Interviewer: The target is a KEOPS complex subunit from Nitrososphaera: MTKNSRRPEVEIAVEVTFPSASQARAAVKALIPDNVNLPEGLTLSMFFRGKTVHVAIGSRLSMMATAASTLDEILEHISVSRQVMAQG

The starting minibinder is: SRDVRVTVRILGDDLSEEERARLRAELERIVERARRIAEHPEPPSRPLFRAIARRLWIADGGGGDVDAALRQ

Predicted complex (target, then binder):
Amino acid sequence: MTKNSRRPEVEIAVEVTFPSASQARAAVKALIPDNVNLPEGLTLSMFFRGKTVHVAIGSRLSMMATAASTLDEILEHISVSRQVMAQG
Amino acid sequence: SRDVRVTVRILGDDLSEEERARLRAELERIVERARRIAEHPEPPSRPLFRAIARRLWIADGGGGDVDAALRQ
């Protein structure tokens, strides 16, 4: 049986809650430009709903190391955005 | 931990039991690392802080809540 080598085999989902919907929106808008030009075998979605930013990385098994480093970078950037907006 | 949730899903139904076990172990390591980053964030480098601050200012059209935050 032939396996479909292009479909994601895992999904890693992250939800980060901000103090306000305005901040969640700003974070998504600031970070979306980094979500283009992903390598083959990775997918990424990012959106906000209410005060929460939702990130989902879909990955094939062969791309797991890259998925992990992409997640690390996204989490770092989200964390910095929260720090910038915290005023204090 | 209250501000951040990380979950994982295995989507393939054609993985062998060995593949699933290896995948679970790898995913557990990824989740643990993600929690560490989220719960104990390192202070950002000054260039990274400024780059993200600039992006937030641009995303907000150069004004409003983000502009106030950048000045502090």

Every structure and effect described here comes from computational prediction, not measurement.

The first trial is Glu26→Asp, in the binder's first helix. What happens?

Designer: Glu26 only grazes target Met64. Predicted affinity is about level with the reference, the best design so far, here the starting one. The shorter aspartate makes no lasting contact, but there was probably little to lose.

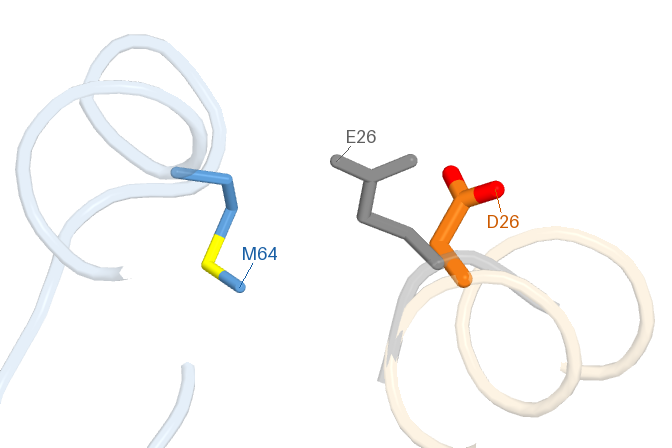
Glu26→Asp beside target Met64, with the old side chain gray, the new one orange and target residues blue. These views use one predicted model apiece and draw its polar contacts as dashes; the discussion ignores those that don't recur across predictions.

Interviewer: And Glu19→Asp, in the same helix?

Designer: Glu19 has no regular partner on the target, and the edit leaves predicted affinity essentially unchanged. Aspartate finds no partner either.

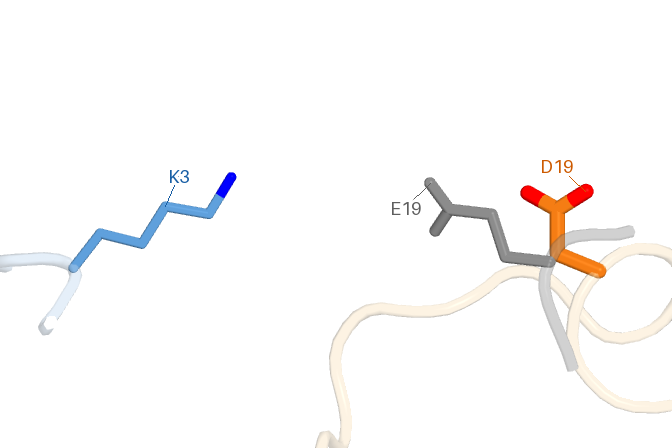
Glu19→Asp with target Lys3.

Interviewer: What about Arg55→Tyr, in the second helix?

Designer: Arg55 rests against target Ala30 and forms a salt bridge with target Asp34. Predicted affinity is lower. Tyrosine keeps neither contact, which suggests that arginine's long, positively charged side chain matters here.

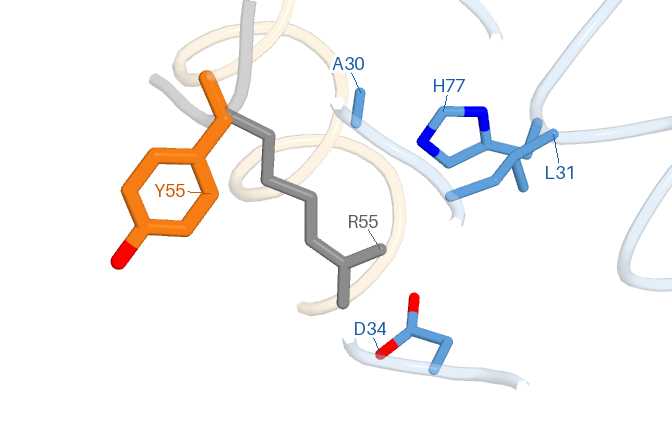
Arg55→Tyr with target Ala30, Leu31, Asp34 and His77.

Interviewer: Glu42→Arg reverses a charge in a loop. How does it fare?

Designer: Glu42 just brushes target Gln83. Predicted affinity hardly moves. Arginine's contact is equally faint, so charge seems unimportant at this spot.

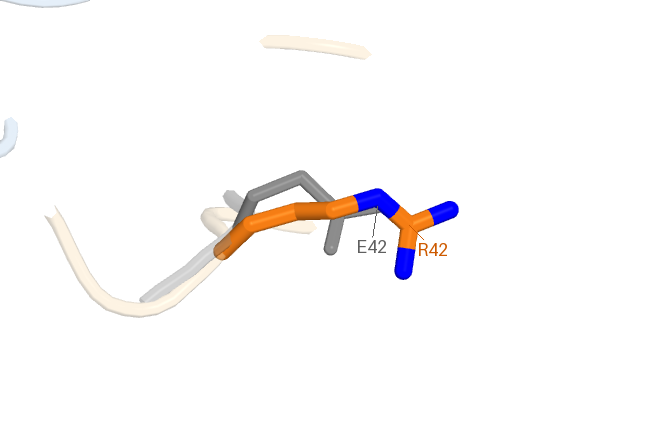
Glu42→Arg, with no target residue near enough to draw.

Interviewer: What does Leu11→Asn do, just past the binder's strand?

Designer: Leu11 lies against target Pro8, Glu9 and Val10, with a backbone hydrogen bond to that glutamate. Predicted affinity stays similar. Asparagine keeps the bond, touches target Arg7 and hydrogen-bonds to the backbone of target Pro8, perhaps offsetting the lost hydrophobic packing.

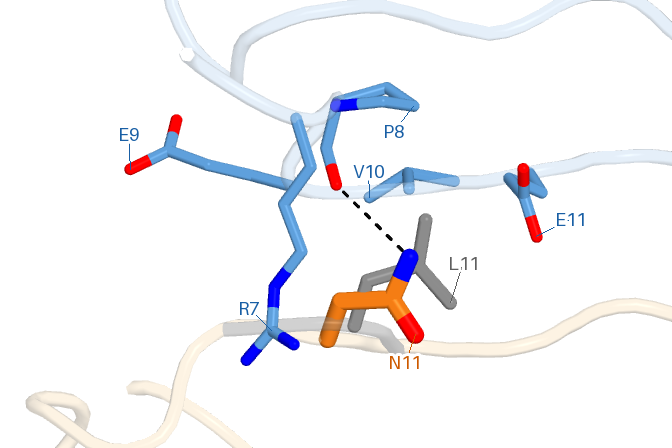
Leu11→Asn with target Arg7 through Glu11.

Interviewer: And Val8→Ser, within the strand?

Designer: Val8 sits against target Ile12. With serine, predicted affinity is higher, and this design becomes the reference. Serine touches the same isoleucine, while binder Arg9 gains packing against target Glu11. These small changes don't explain why a smaller, polar residue is favored.

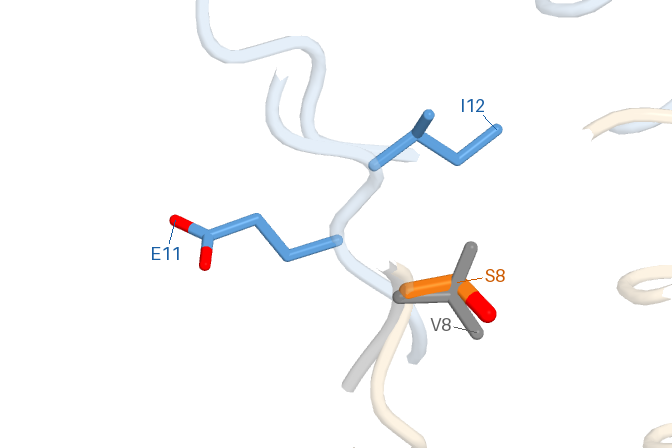
Val8→Ser with target Glu11 and Ile12.

Interviewer: How about Phe49→Trp, in the second helix?

Designer: Phe49 contacts target Val84 and Gln87. Predicted affinity is much the same. The larger ring also reaches target Gln83, apparently to little benefit.

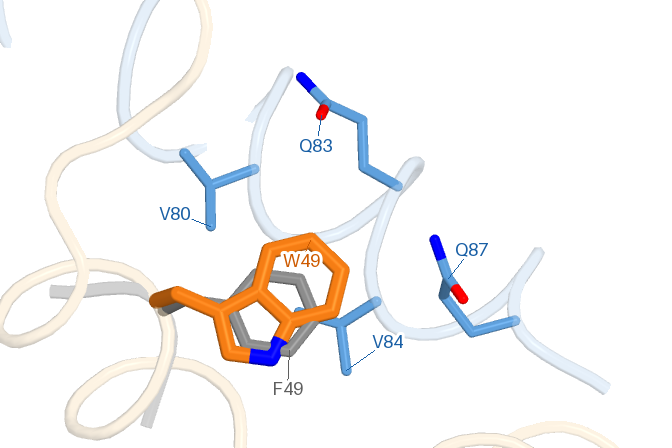
Phe49→Trp with target Val80, Gln83, Val84 and Gln87.

Interviewer: Ile30→Gln puts a polar group in the first helix. What follows?

Designer: Ile30 leans on target Ala68. There is no clear change in predicted affinity. Glutamine retains that contact and adds target Ile12, so its carbon chain may stand in for isoleucine's.

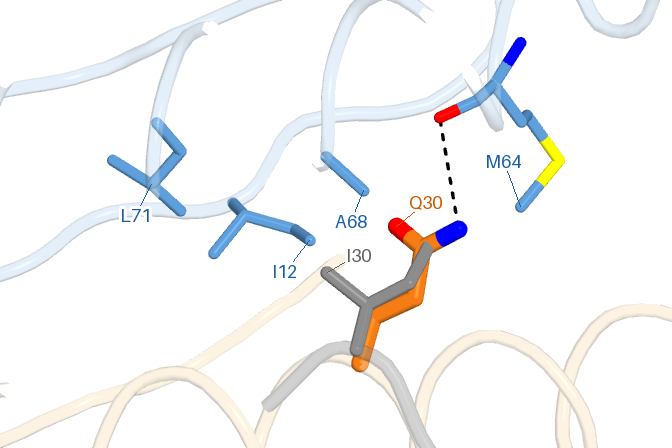
Ile30→Gln with target Ile12, Met64, Ala68 and Leu71.

Interviewer: Back in the loop after the strand, what about Leu11→Lys?

Designer: Leu11 still covers target Pro8, Glu9 and Val10. Predicted affinity holds steady. Lysine touches only the glutamate but preserves the backbone hydrogen bond to it. Leucine, asparagine and lysine all share that bond, which probably matters more than the side chain.

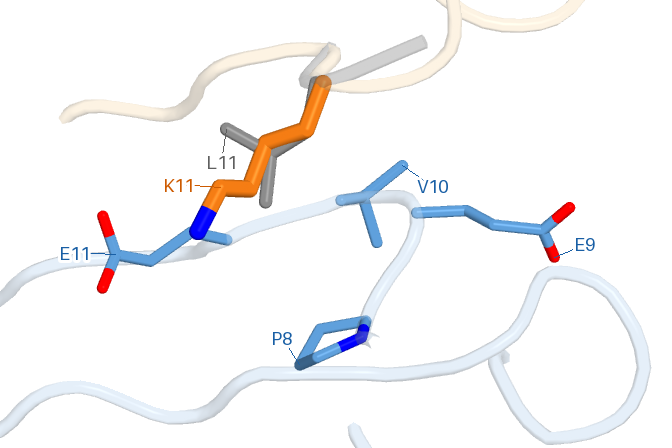
Leu11→Lys with target Pro8 through Glu11.

Interviewer: How does Arg55→Phe compare?

Designer: In this reference, Arg55 touches target Ala30 and hydrogen-bonds to its backbone. Phenylalanine gives lower predicted affinity, even though it nestles among target Ala26, Ala27, Ala30, Ser81 and Met85. Neither aromatic replacement reproduces arginine's polar interactions, and extra packing apparently doesn't make up for them.

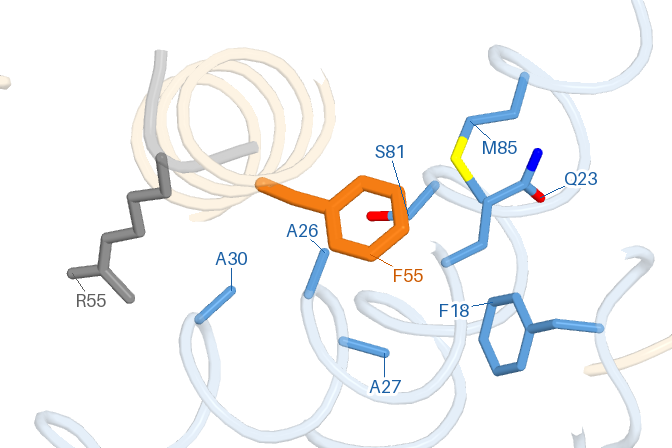
Arg55→Phe with target residues including Ala26, Ala27, Ala30, Ser81 and Met85.

Interviewer: And next door, Leu56→Ile?

Designer: Leu56 spans two target helices, touching Ala26 and Ala30 on one and Ser81, Val84 and Met85 on the other. Predicted affinity is comparable. Isoleucine keeps only the latter group, which may be enough for a hydrophobic residue here.

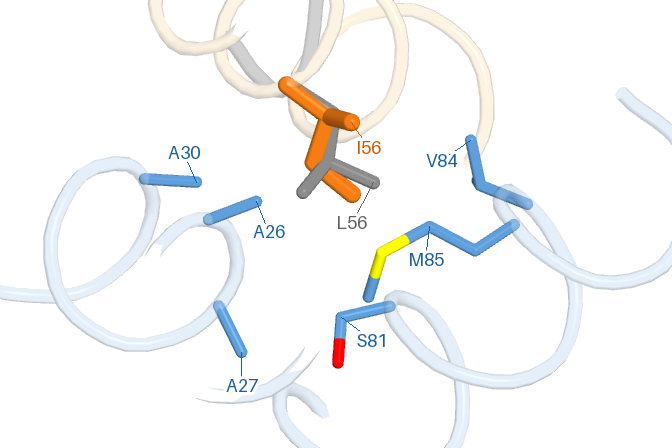
Leu56→Ile with target Ala26, Ala27, Ala30, Ser81, Val84 and Met85.

Interviewer: Phe49→Tyr adds a hydroxyl. What is the effect?

Designer: The original ring meets target Val84 and Gln87. The two designs are about equal in predicted affinity. Tyrosine stays on the valine and hydrogen-bonds to the glutamine. Every ring tried here covers that valine, possibly why they are interchangeable.

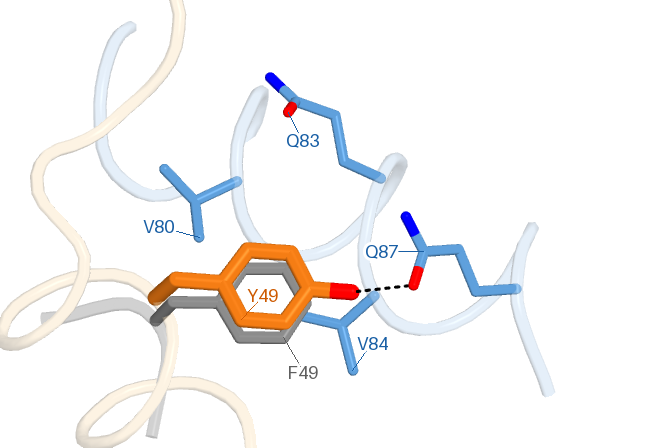
Phe49→Tyr with target Val80, Gln83, Val84 and Gln87.

Interviewer: What about Val66→Ala, in the loop after the second helix?

Designer: Val66 makes no consistent contact with the target. Predicted affinity shows little difference. Alanine skims target Val84, probably too lightly to matter.

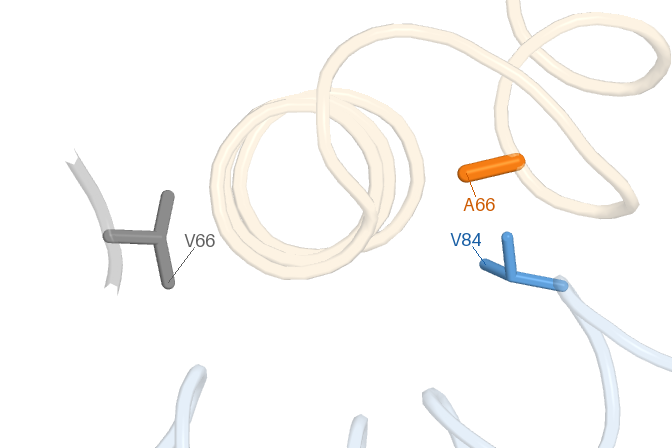
Val66→Ala near target Val84, with the old binder laid onto the new pose.

Interviewer: And Glu26→Val, in the first helix?

Designer: Glu26 now rests on target Met64. Predicted affinity remains about where it was. Valine scarcely reaches the methionine, so, as with aspartate, that contact looks dispensable.

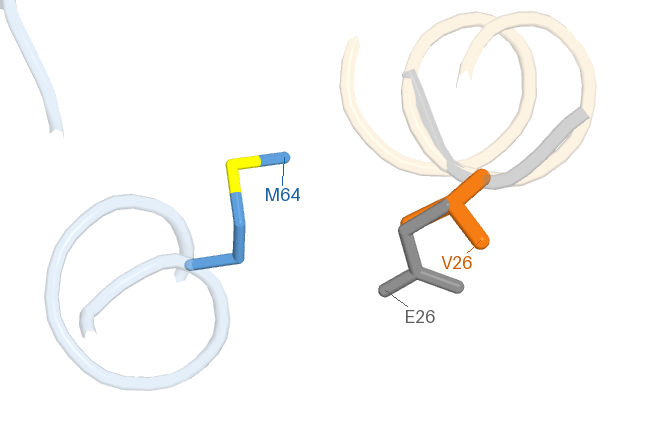
Glu26→Val with target Met64.

Interviewer: What comes of Asp65→Leu, in the loop after the second helix?

Designer: Asp65 has no stable hold on the target. Predicted affinity comes out higher, and the edit joins Ser8 in the reference. Leucine packs against target Gln23. Nearby, binder Val66 settles on target Val84, and binder Ala68 forms a backbone hydrogen bond with target Gly88. Replacing a charge with a hydrophobic side chain plausibly lets this whole stretch lie against the target.

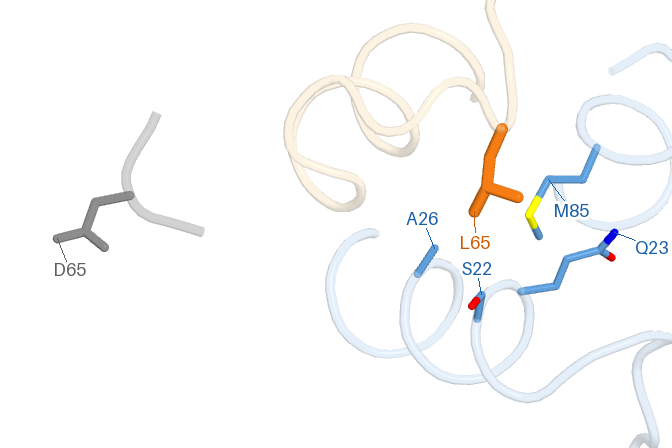
Asp65→Leu with target Ser22, Gln23, Ala26 and Met85, the old binder laid onto the new pose.

Interviewer: How about Ala38→Leu, toward the end of the first helix?

Designer: Ala38 only lightly contacts target Leu75, Ser79 and Arg82. The edit yields higher predicted affinity and is carried into the reference. Leucine reaches target Val16 and Leu75, and its backbone hydrogen-bonds to target Arg82, although binder Asp3 loses its salt bridge to that arginine. The larger side chain likely fills space between the target's strand and helix.

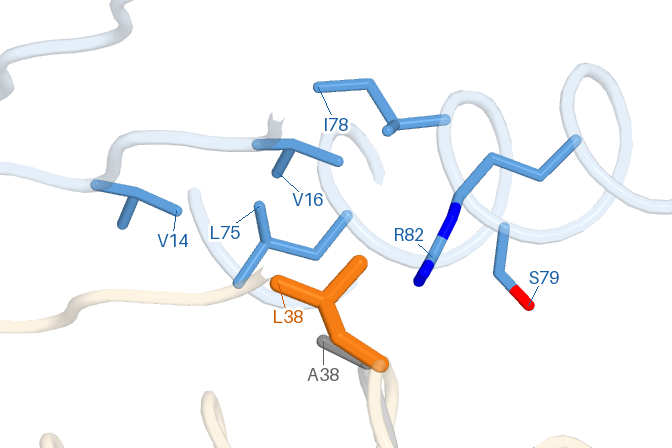
Ala38→Leu with target Val14, Val16, Leu75, Ile78, Ser79 and Arg82.

Interviewer: And Ile52→Ser, in the second helix?

Designer: Ile52 fits against target His77, Val80 and Ser81. Predicted affinity is far lower, so isoleucine stays. Serine holds none of those contacts, the binder shifts position, and its Pro44 and Leu48 lose packing too. The likely cause is that a small, polar side chain cannot replace a hydrophobic anchor.

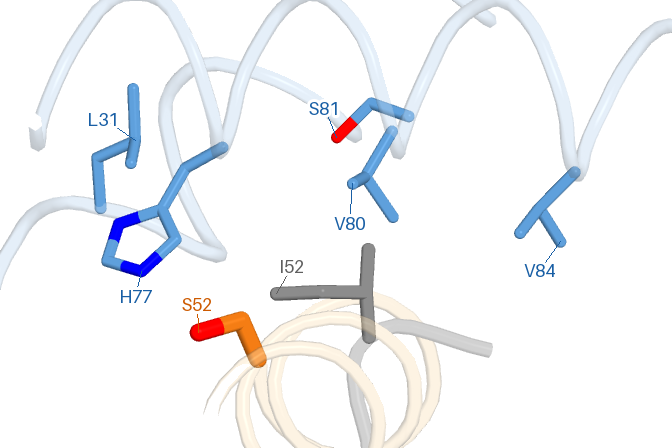
Ile52→Ser with target Leu31, His77, Val80, Ser81 and Val84.

Interviewer: Which design ranks best overall?

Designer: The one carrying Val8→Ser, Asp65→Leu and Ala38→Leu, whose predicted affinity is far higher than the starting design's: SRDVRVTSRILGDDLSEEERARLRAELERIVERARRILEHPEPPSRPLFRAIARRLWIADGGGGLVDAALRQ

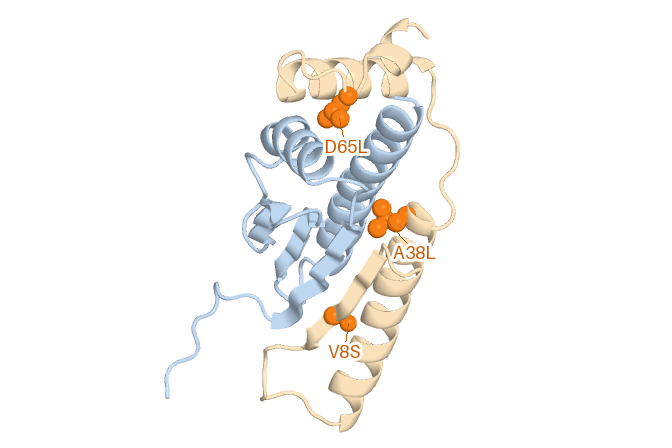
The final complex, with the target pale blue, the binder pale orange and side chains that differ from the start as orange spheres.

Interviewer: So what does this target want from a binder?

Designer: The predictions favor a strand paired with the target's strand, plus helices that cover its hydrophobic surface. Binder residues 3, 5, 7, 9 and 11 make backbone hydrogen bonds along target Glu9 to Thr17. Position 11 tolerates varied side chains, while serine outranks valine at 8 for unclear reasons.

On the binder's helices, they favor substantial hydrophobic side chains at 52, against target His77, Val80 and Ser81, and at 38, between target Val16 and Leu75. Any of the aromatic rings tried serves at 49, and leucine or isoleucine at 56. Binder Leu23, Leu27, Ile37 and Leu48 also line the interface, and binder Arg33 pairs with target Asp72, though no trial tests them. Arginine is preferred at binder position 55, facing target Ala30 and Asp34, and leucine at 65, beside target Ser22 and Gln23.

Edits at binder positions 19, 26, 30, 42 and 66 make little predicted difference. The changes to avoid are shrinking Ile52 to a small polar residue and trading Arg55 for an aromatic ring, even one that touches more of the target.